Mutations in a nanobody directed against an iron ABC transporter

This site posed the problem of covering exposed aromatic and aliphatic side chains, spread across loops, helices and strands, while satisfying the polar groups among them. The target was an iron ABC transporter, or possibly one domain of it, and the binder was a 126-residue nanobody. All structures and binding outcomes described here were computed rather than measured.

Target sequence: MINVKNLSFSIGTRPLFDSLSFSVPEGQVCAVLGANGRGKTTLLRLILGLDACQQGEIELAADAAFVPQLAESPFSYDVATMVSMGRVRRLPWYAVPGKKDREIVAECLAWLGLSMLAEQPFNRLSGGEKQRVMIARALACEPRILLLDEPTSALDLHNQDNVLSVLKTLAAERGMTILFTSHSPQHALHVADYALMLWPGSGAEFGQVPQAITEERLQRLYQIPIALTDVVREARAVRGVVPLFR

Starting nanobody sequence: QVQLVESGGGLVQAGGSLRLSCAVSGRISSASPMGWFRQAPGKEREFVATIFSLLGIRLYADSVKGRFTISRDTAKNMVFLQMNSLKIEDTALYYCAVENLYSGPFGGLVPGDAYWGQGTQVTVSS

Structure prediction before any mutation:
Amino acid sequence: MINVKNLSFSIGTRPLFDSLSFSVPEGQVCAVLGANGRGKTTLLRLILGLDACQQGEIELAADAAFVPQLAESPFSYDVATMVSMGRVRRLPWYAVPGKKDREIVAECLAWLGLSMLAEQPFNRLSGGEKQRVMIARALACEPRILLLDEPTSALDLHNQDNVLSVLKTLAAERGMTILFTSHSPQHALHVADYALMLWPGSGAEFGQVPQAITEERLQRLYQIPIALTDVVREARAVRGVVPLFR
Amino acid sequence: QVQLVESGGGLVQAGGSLRLSCAVSGRISSASPMGWFRQAPGKEREFVATIFSLLGIRLYADSVKGRFTISRDTAKNMVFLQMNSLKIEDTALYYCAVENLYSGPFGGLVPGDAYWGQGTQVTVSS
């Protein structure tokens, strides 16, 4: 569904990717792991075609939608307007959203539990509500591929759980192909089928979860010792990621 | 390269009307939303109105609904604010703004940088 072949890209003289190859099958979830500043957002921009590849090829087998990292806007859009932005690609350049588009927006809002907030200003929402609105906007594009940039990074644990649950549901029940960036190996263990690990420098490695996520690889990735431990509660086994801070 | 120039401000009696104009020069998508904001002395800048022609949407602050009307001439790269039934509380420096949105191949728009004018003063007297 997502195919990246021999991607190389530099900002100035700083190489970010050197012959990077990986593929994400249909309906699968890939987590892109790496330290802040490594190039996770740049990779998403290249996949989306917002920046041109310098070398290599990127192929998407279906329409993609993007959930960017949240940013401040001086404009006071309401929630319905924010989600309606997702309909723009489905319209001829001369048209505005009509009845069908409003129905799709309403369905996306309802699915994410936002119907009662539709007329509220986006900027007044909690971070968790804002993130759900951004996902609803992406879903209004009616995509088969969903790309998310740090979808949990500004959220408390409760809202992180909600977002991760949404991603699992989109993949399992709607067959969505998902690629998301994160600095949390715990989130990758929880929802991802594959991990793309962006090493310091310009190298990377792609593999299946949970096998790809090892203590040695996590230490290489984040440059601190990290322990993996299994926790069992009420017939659930959860693998915990424990950074060993000095 | 993007410049916004507001005009049409001035002194007006309460209950009167003014029409503000904003001319946009430089490279900006006709799909980008444009809006008006205002700042009274000692207060923070506040939202007044937005026109998002691509979505067929006009939004207004509660304090101006029914009194102000935003419109846009896309061919001339202009946006207008018709202000009726002006109140002393409407006294402020009025700014025009445009938000640079991306509509890329993924079909979503990303809120981003905004471009601002220098403002035009509106003073409402009793």

Residues were numbered sequentially along each chain, without an antibody numbering scheme. Every mutation was made in the nanobody, on the best design so far.

Step 1. Met34Ile changed a CDR1 residue that only grazed target Phe75. The variant scored below the starting design. It had no reliable pose, so contacts could not explain the result. This position usually faces the nanobody core, where a β-branched side chain may have fitted poorly.

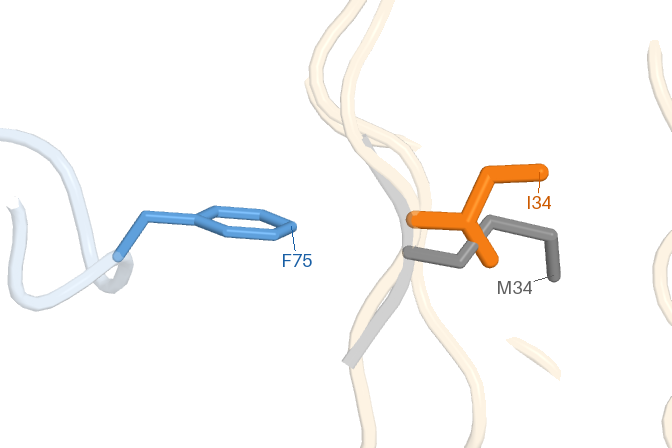
Met34Ile near target Phe75, with the old side chain in gray, the new one in orange and target residues in blue. The close-ups each come from a single predicted structure, whose polar contacts are dashed; a bond that most other predictions lack is treated as absent in the text.

Step 2. Glu99Met replaced a CDR3 carboxylate that hydrogen-bonded to target Ser73 and Tyr77 and lay against Phe75 and Tyr77. The result scored far below the starting design. No dependable pose emerged, but methionine was presumably unable to replace the bonds to the two hydroxyl-bearing residues.

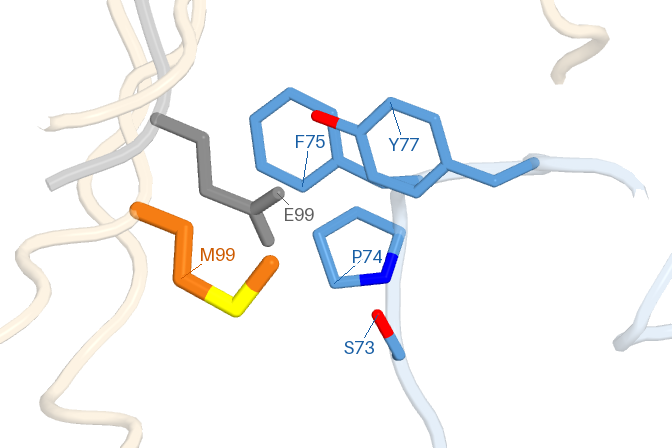
Glu99Met with target Ser73, Pro74, Phe75 and Tyr77.

Step 3. Leu55Ser shortened a CDR2 side chain that rested on target Ser84, Met85 and Pro97. The variant scored about level with the starting design and was not retained. In a shifted pose, the serine hydrogen-bonded to target Asp78 and Thr81, and CDR1 reached target Trp93. These gains may have offset the packing lost by nanobody Phe47, Phe52 and Ile57.

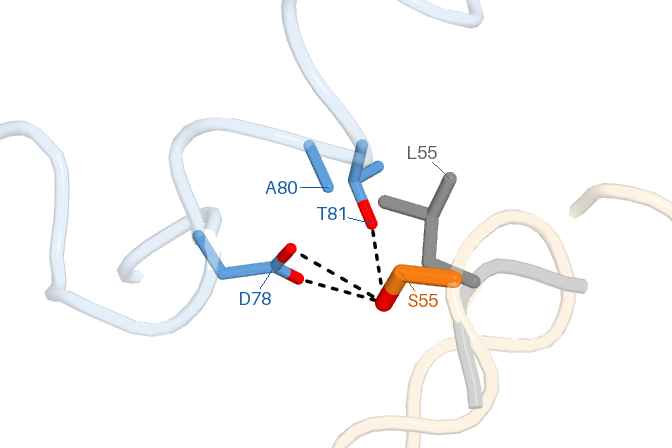
Leu55Ser with target Asp78, Ala80 and Thr81, the old binder laid onto the new pose.

Step 4. Glu99Gln exchanged the carboxylate bonded to target Ser73 and Tyr77 for an amide. A far weaker binder was expected, and its placement was uncertain. Because glutamine nearly matches glutamate in shape, the result suggested a need for the negative charge or for two acceptor oxygens.

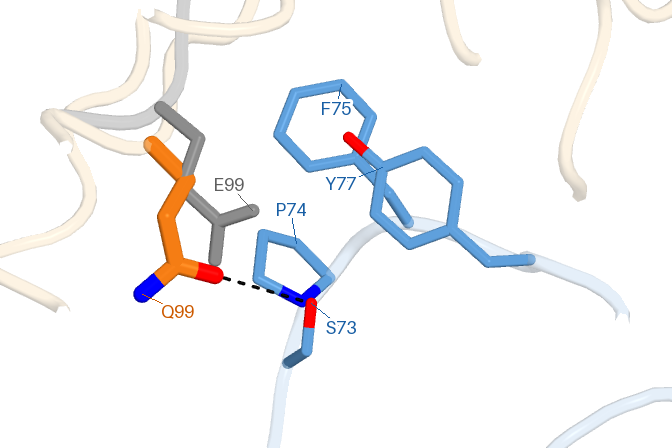
Glu99Gln with target Ser73, Pro74, Phe75 and Tyr77.

Step 5. Leu55Trp + Leu109Phe enlarged two leucines. The first contacted target Ser84, Met85 and Pro97; the second, in CDR3, contacted target Met85 and Val88 and bonded through its backbone to Arg137. Together they scored below the starting design. No trustworthy pose was obtained. Crowding near target Met85 was plausible, although neither mutation could be blamed individually.

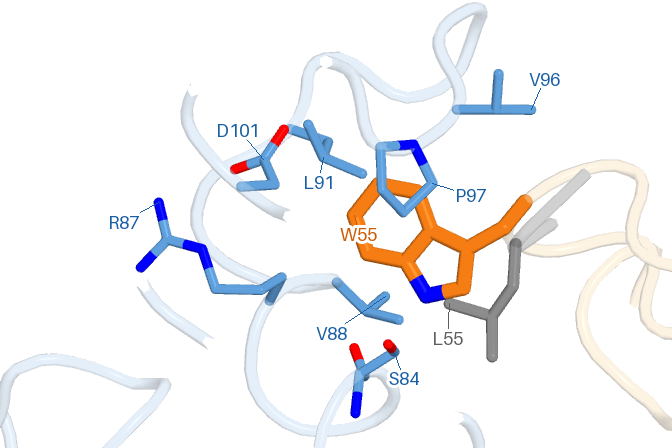
Leu55Trp with target Ser84, Arg87, Val88, Leu91, Val96, Pro97 and Asp101, the variant laid onto the earlier design's pose.

Step 6. Pro33Met altered a CDR1 residue at the fringe of target Phe75 and Tyr77. Predicted binding was essentially unchanged, and proline was kept. Methionine lay against both rings and target Met85, but nanobody Glu99 lost its hydrogen bond to Tyr77, and Phe47 and Ala97 lost packing. The gains and losses apparently cancelled.

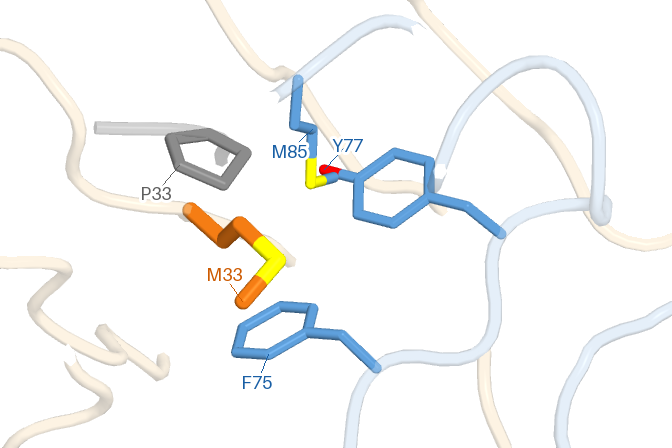
Pro33Met with target Phe75, Tyr77 and Met85.

Step 7. Glu99Lys reversed the charge of the residue bonded to target Ser73 and Tyr77. This variant scored far below the starting design and could not be placed confidently. Hydrophobic, neutral polar and cationic replacements had all fared similarly, pointing to the missing carboxylate as the common cause.

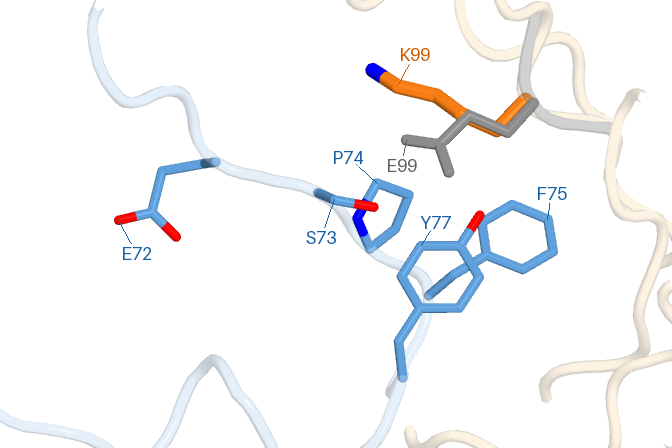
Glu99Lys with target Glu72, Ser73, Pro74, Phe75 and Tyr77, the variant laid onto the earlier design's pose.

Step 8. Thr50Leu changed a CDR2 residue that touched target Phe75. The variant was expected to be a stronger binder and became the best design so far. Leucine reached both Phe75 and Tyr77 of the target, while nanobody Leu59 gained contact with target Asp78. The longer, nonpolar side chain probably covered the aromatic pair more fully.

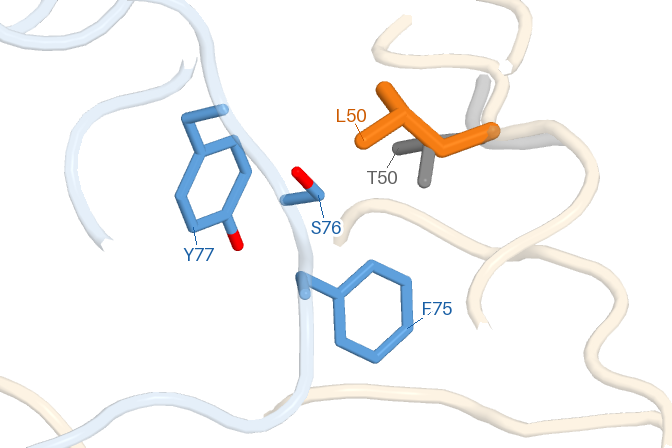
Thr50Leu with target Phe75, Ser76 and Tyr77.

Step 9. Phe106Asn was made in CDR3, where the ring lay on target Leu48, Leu50 and Phe66 and the backbone bonded to Arg89. It scored below the Thr50Leu design. Asparagine kept the backbone bond but packed only against target Leu60. Although nanobody Val110 and Pro111 gained contacts, a small amide seemed a poor cover for this hydrophobic patch.

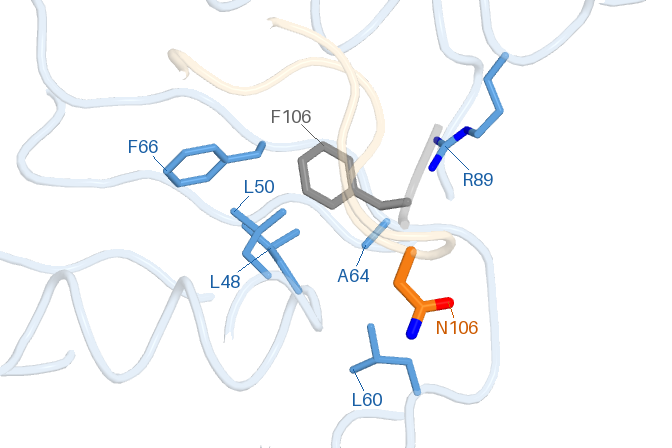
Phe106Asn with target Leu48, Leu50, Leu60, Ala64, Phe66 and Arg89.

Step 10. Ser103Asn + Phe106Met changed a CDR3 serine with no persistent target contact and the ring covering target Leu48, Leu50 and Phe66. The pair was expected to give a weaker binder than the best design so far. Asn103 likewise made no lasting contact, while Met106 kept the backbone bond to target Arg89 but lay against Asp63. As in step 9, loss of the ring was a likely cause, though a contribution from Asn103 could not be excluded.

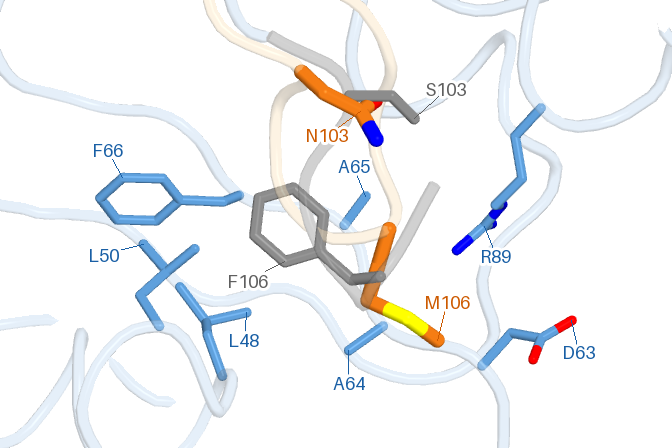
Ser103Asn + Phe106Met with target Leu48, Leu50, Asp63, Ala64, Ala65, Phe66 and Arg89.

Step 11. Phe52Ile + Ala114Val replaced a CDR2 ring lying on target Tyr77 and Met85 and a CDR3 alanine that brushed target Pro74. The combination scored far above the best design so far, and both mutations were carried forward. Ile52 contacted Met85, Val114 packed against Pro74, and the pose shifted. Nanobody Ala31 and Leu55 reached target Val88, and the Gly104 backbone bonded to target Arg89, while Phe106 left target Leu50 and Phe66. The nanobody may have settled more favorably against the helical surface, but the two mutations' contributions were not separated.

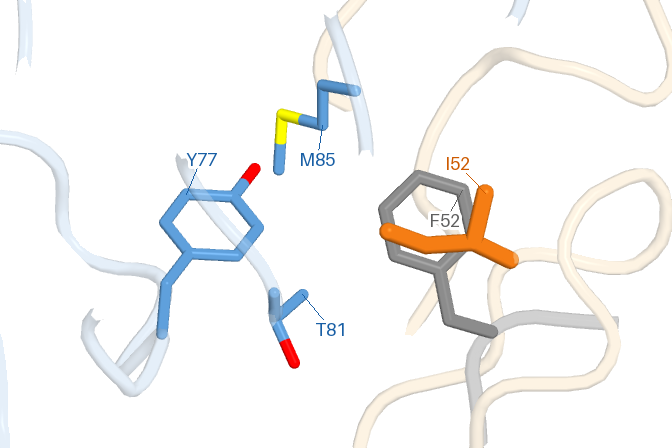
Phe52Ile with target Tyr77, Thr81 and Met85.

Step 12. Leu54Arg changed a CDR2 residue in contact with target Val88 and Leu91. A stronger binder was expected, and the mutation was retained. Arginine preserved both contacts, added target Trp93, and hydrogen-bonded to the backbone of target Leu91, Pro92 and Ala95. Its aliphatic stem probably stood in for leucine while its guanidinium satisfied the loop's carbonyls.

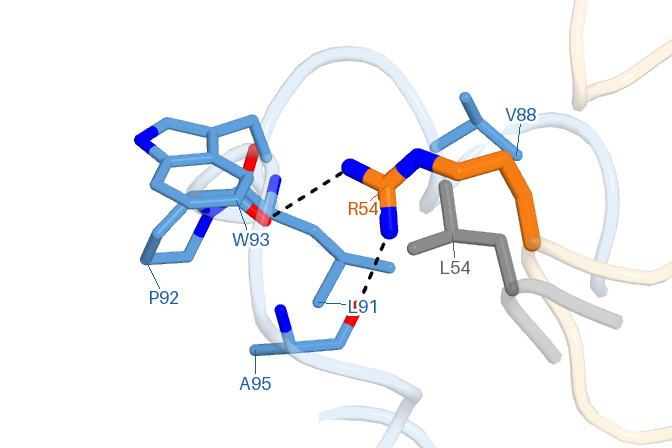
Leu54Arg with target Val88, Leu91, Pro92, Trp93 and Ala95.

Step 13. Ile57Asn introduced an amide at a CDR2 position touching target Thr81. The variant scored on a par with the best design so far and was not adopted. Asparagine kept the contact and added a hydrogen bond to Thr81, which may only have repaid the cost of shedding water.

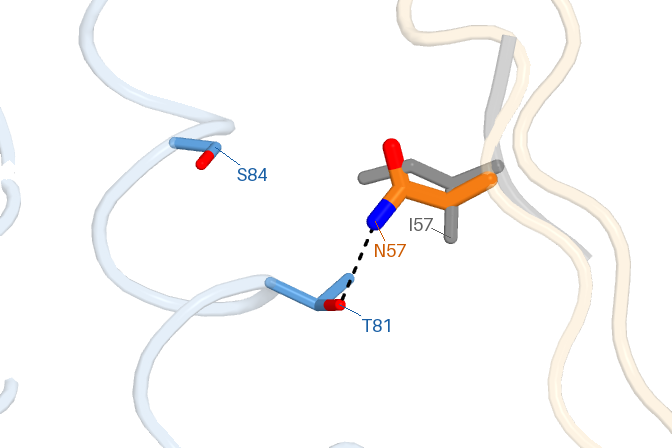
Ile57Asn with target Thr81 and Ser84.

Step 14. Gly104Glu added a side chain to a CDR3 residue whose backbone bonded to target Arg89. Predicted binding hardly moved, and glycine was kept. Glutamate made no sustained target contact and the bond was lost, but neighboring residues exchanged partners, with nanobody Leu101 and Tyr102 reaching target Met85 and Val88, respectively. This rearrangement may have compensated.

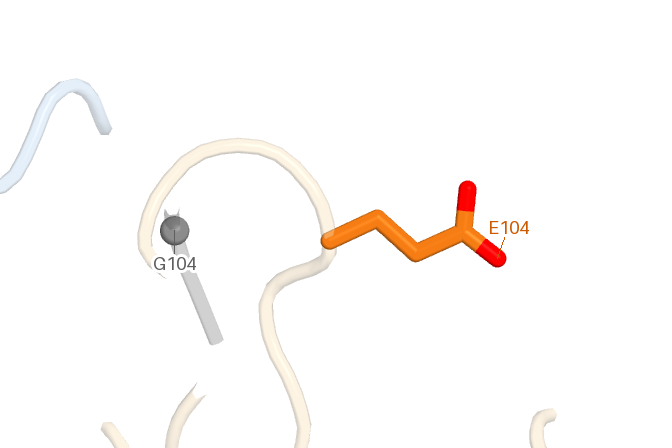
Gly104Glu with the old binder laid onto the new pose and no target residue close enough to be drawn.

The best design overall came from step 12 and carried Thr50Leu + Phe52Ile + Leu54Arg + Ala114Val. It was expected to be a far stronger binder than the starting nanobody, and its interface was predicted with confidence.

Final nanobody sequence: QVQLVESGGGLVQAGGSLRLSCAVSGRISSASPMGWFRQAPGKEREFVALIISRLGIRLYADSVKGRFTISRDTAKNMVFLQMNSLKIEDTALYYCAVENLYSGPFGGLVPGDVYWGQGTQVTVSS

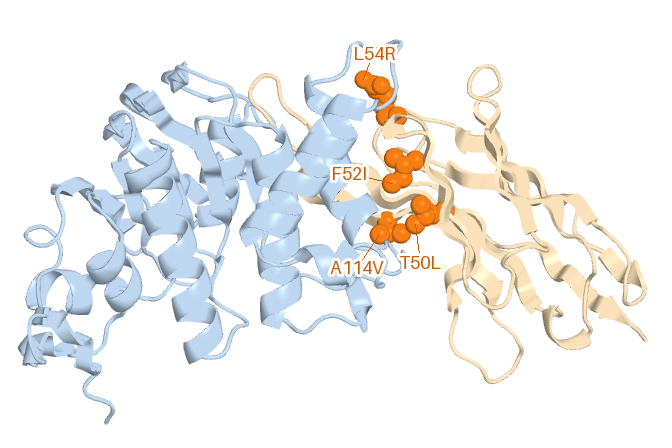
The final complex, with the target in pale blue, the binder in pale orange and side chains that differ from the start as orange spheres.

The predictions favored nonpolar cover for target Pro74, Phe75 and Tyr77, supplied by nanobody Leu50, Ile52 and Val114 alongside framework Phe37 and Trp116, with Ile52 and Val114 supported only as a pair. Within that cover, they favored a carboxylate at nanobody position 99, bonded to target Ser73 and Tyr77. Elsewhere they preferred arginine at position 54 for the backbone of the target's Leu91 to Ala95 loop, and phenylalanine at position 106 for the patch around target Leu48. Nanobody positions 55, 57 and 104 tolerated the polar residues tried, without benefit. The changes to avoid, by these predictions, were replacing Glu99, removing the Phe106 ring, placing isoleucine at position 34, and enlarging Leu55 and Leu109 together.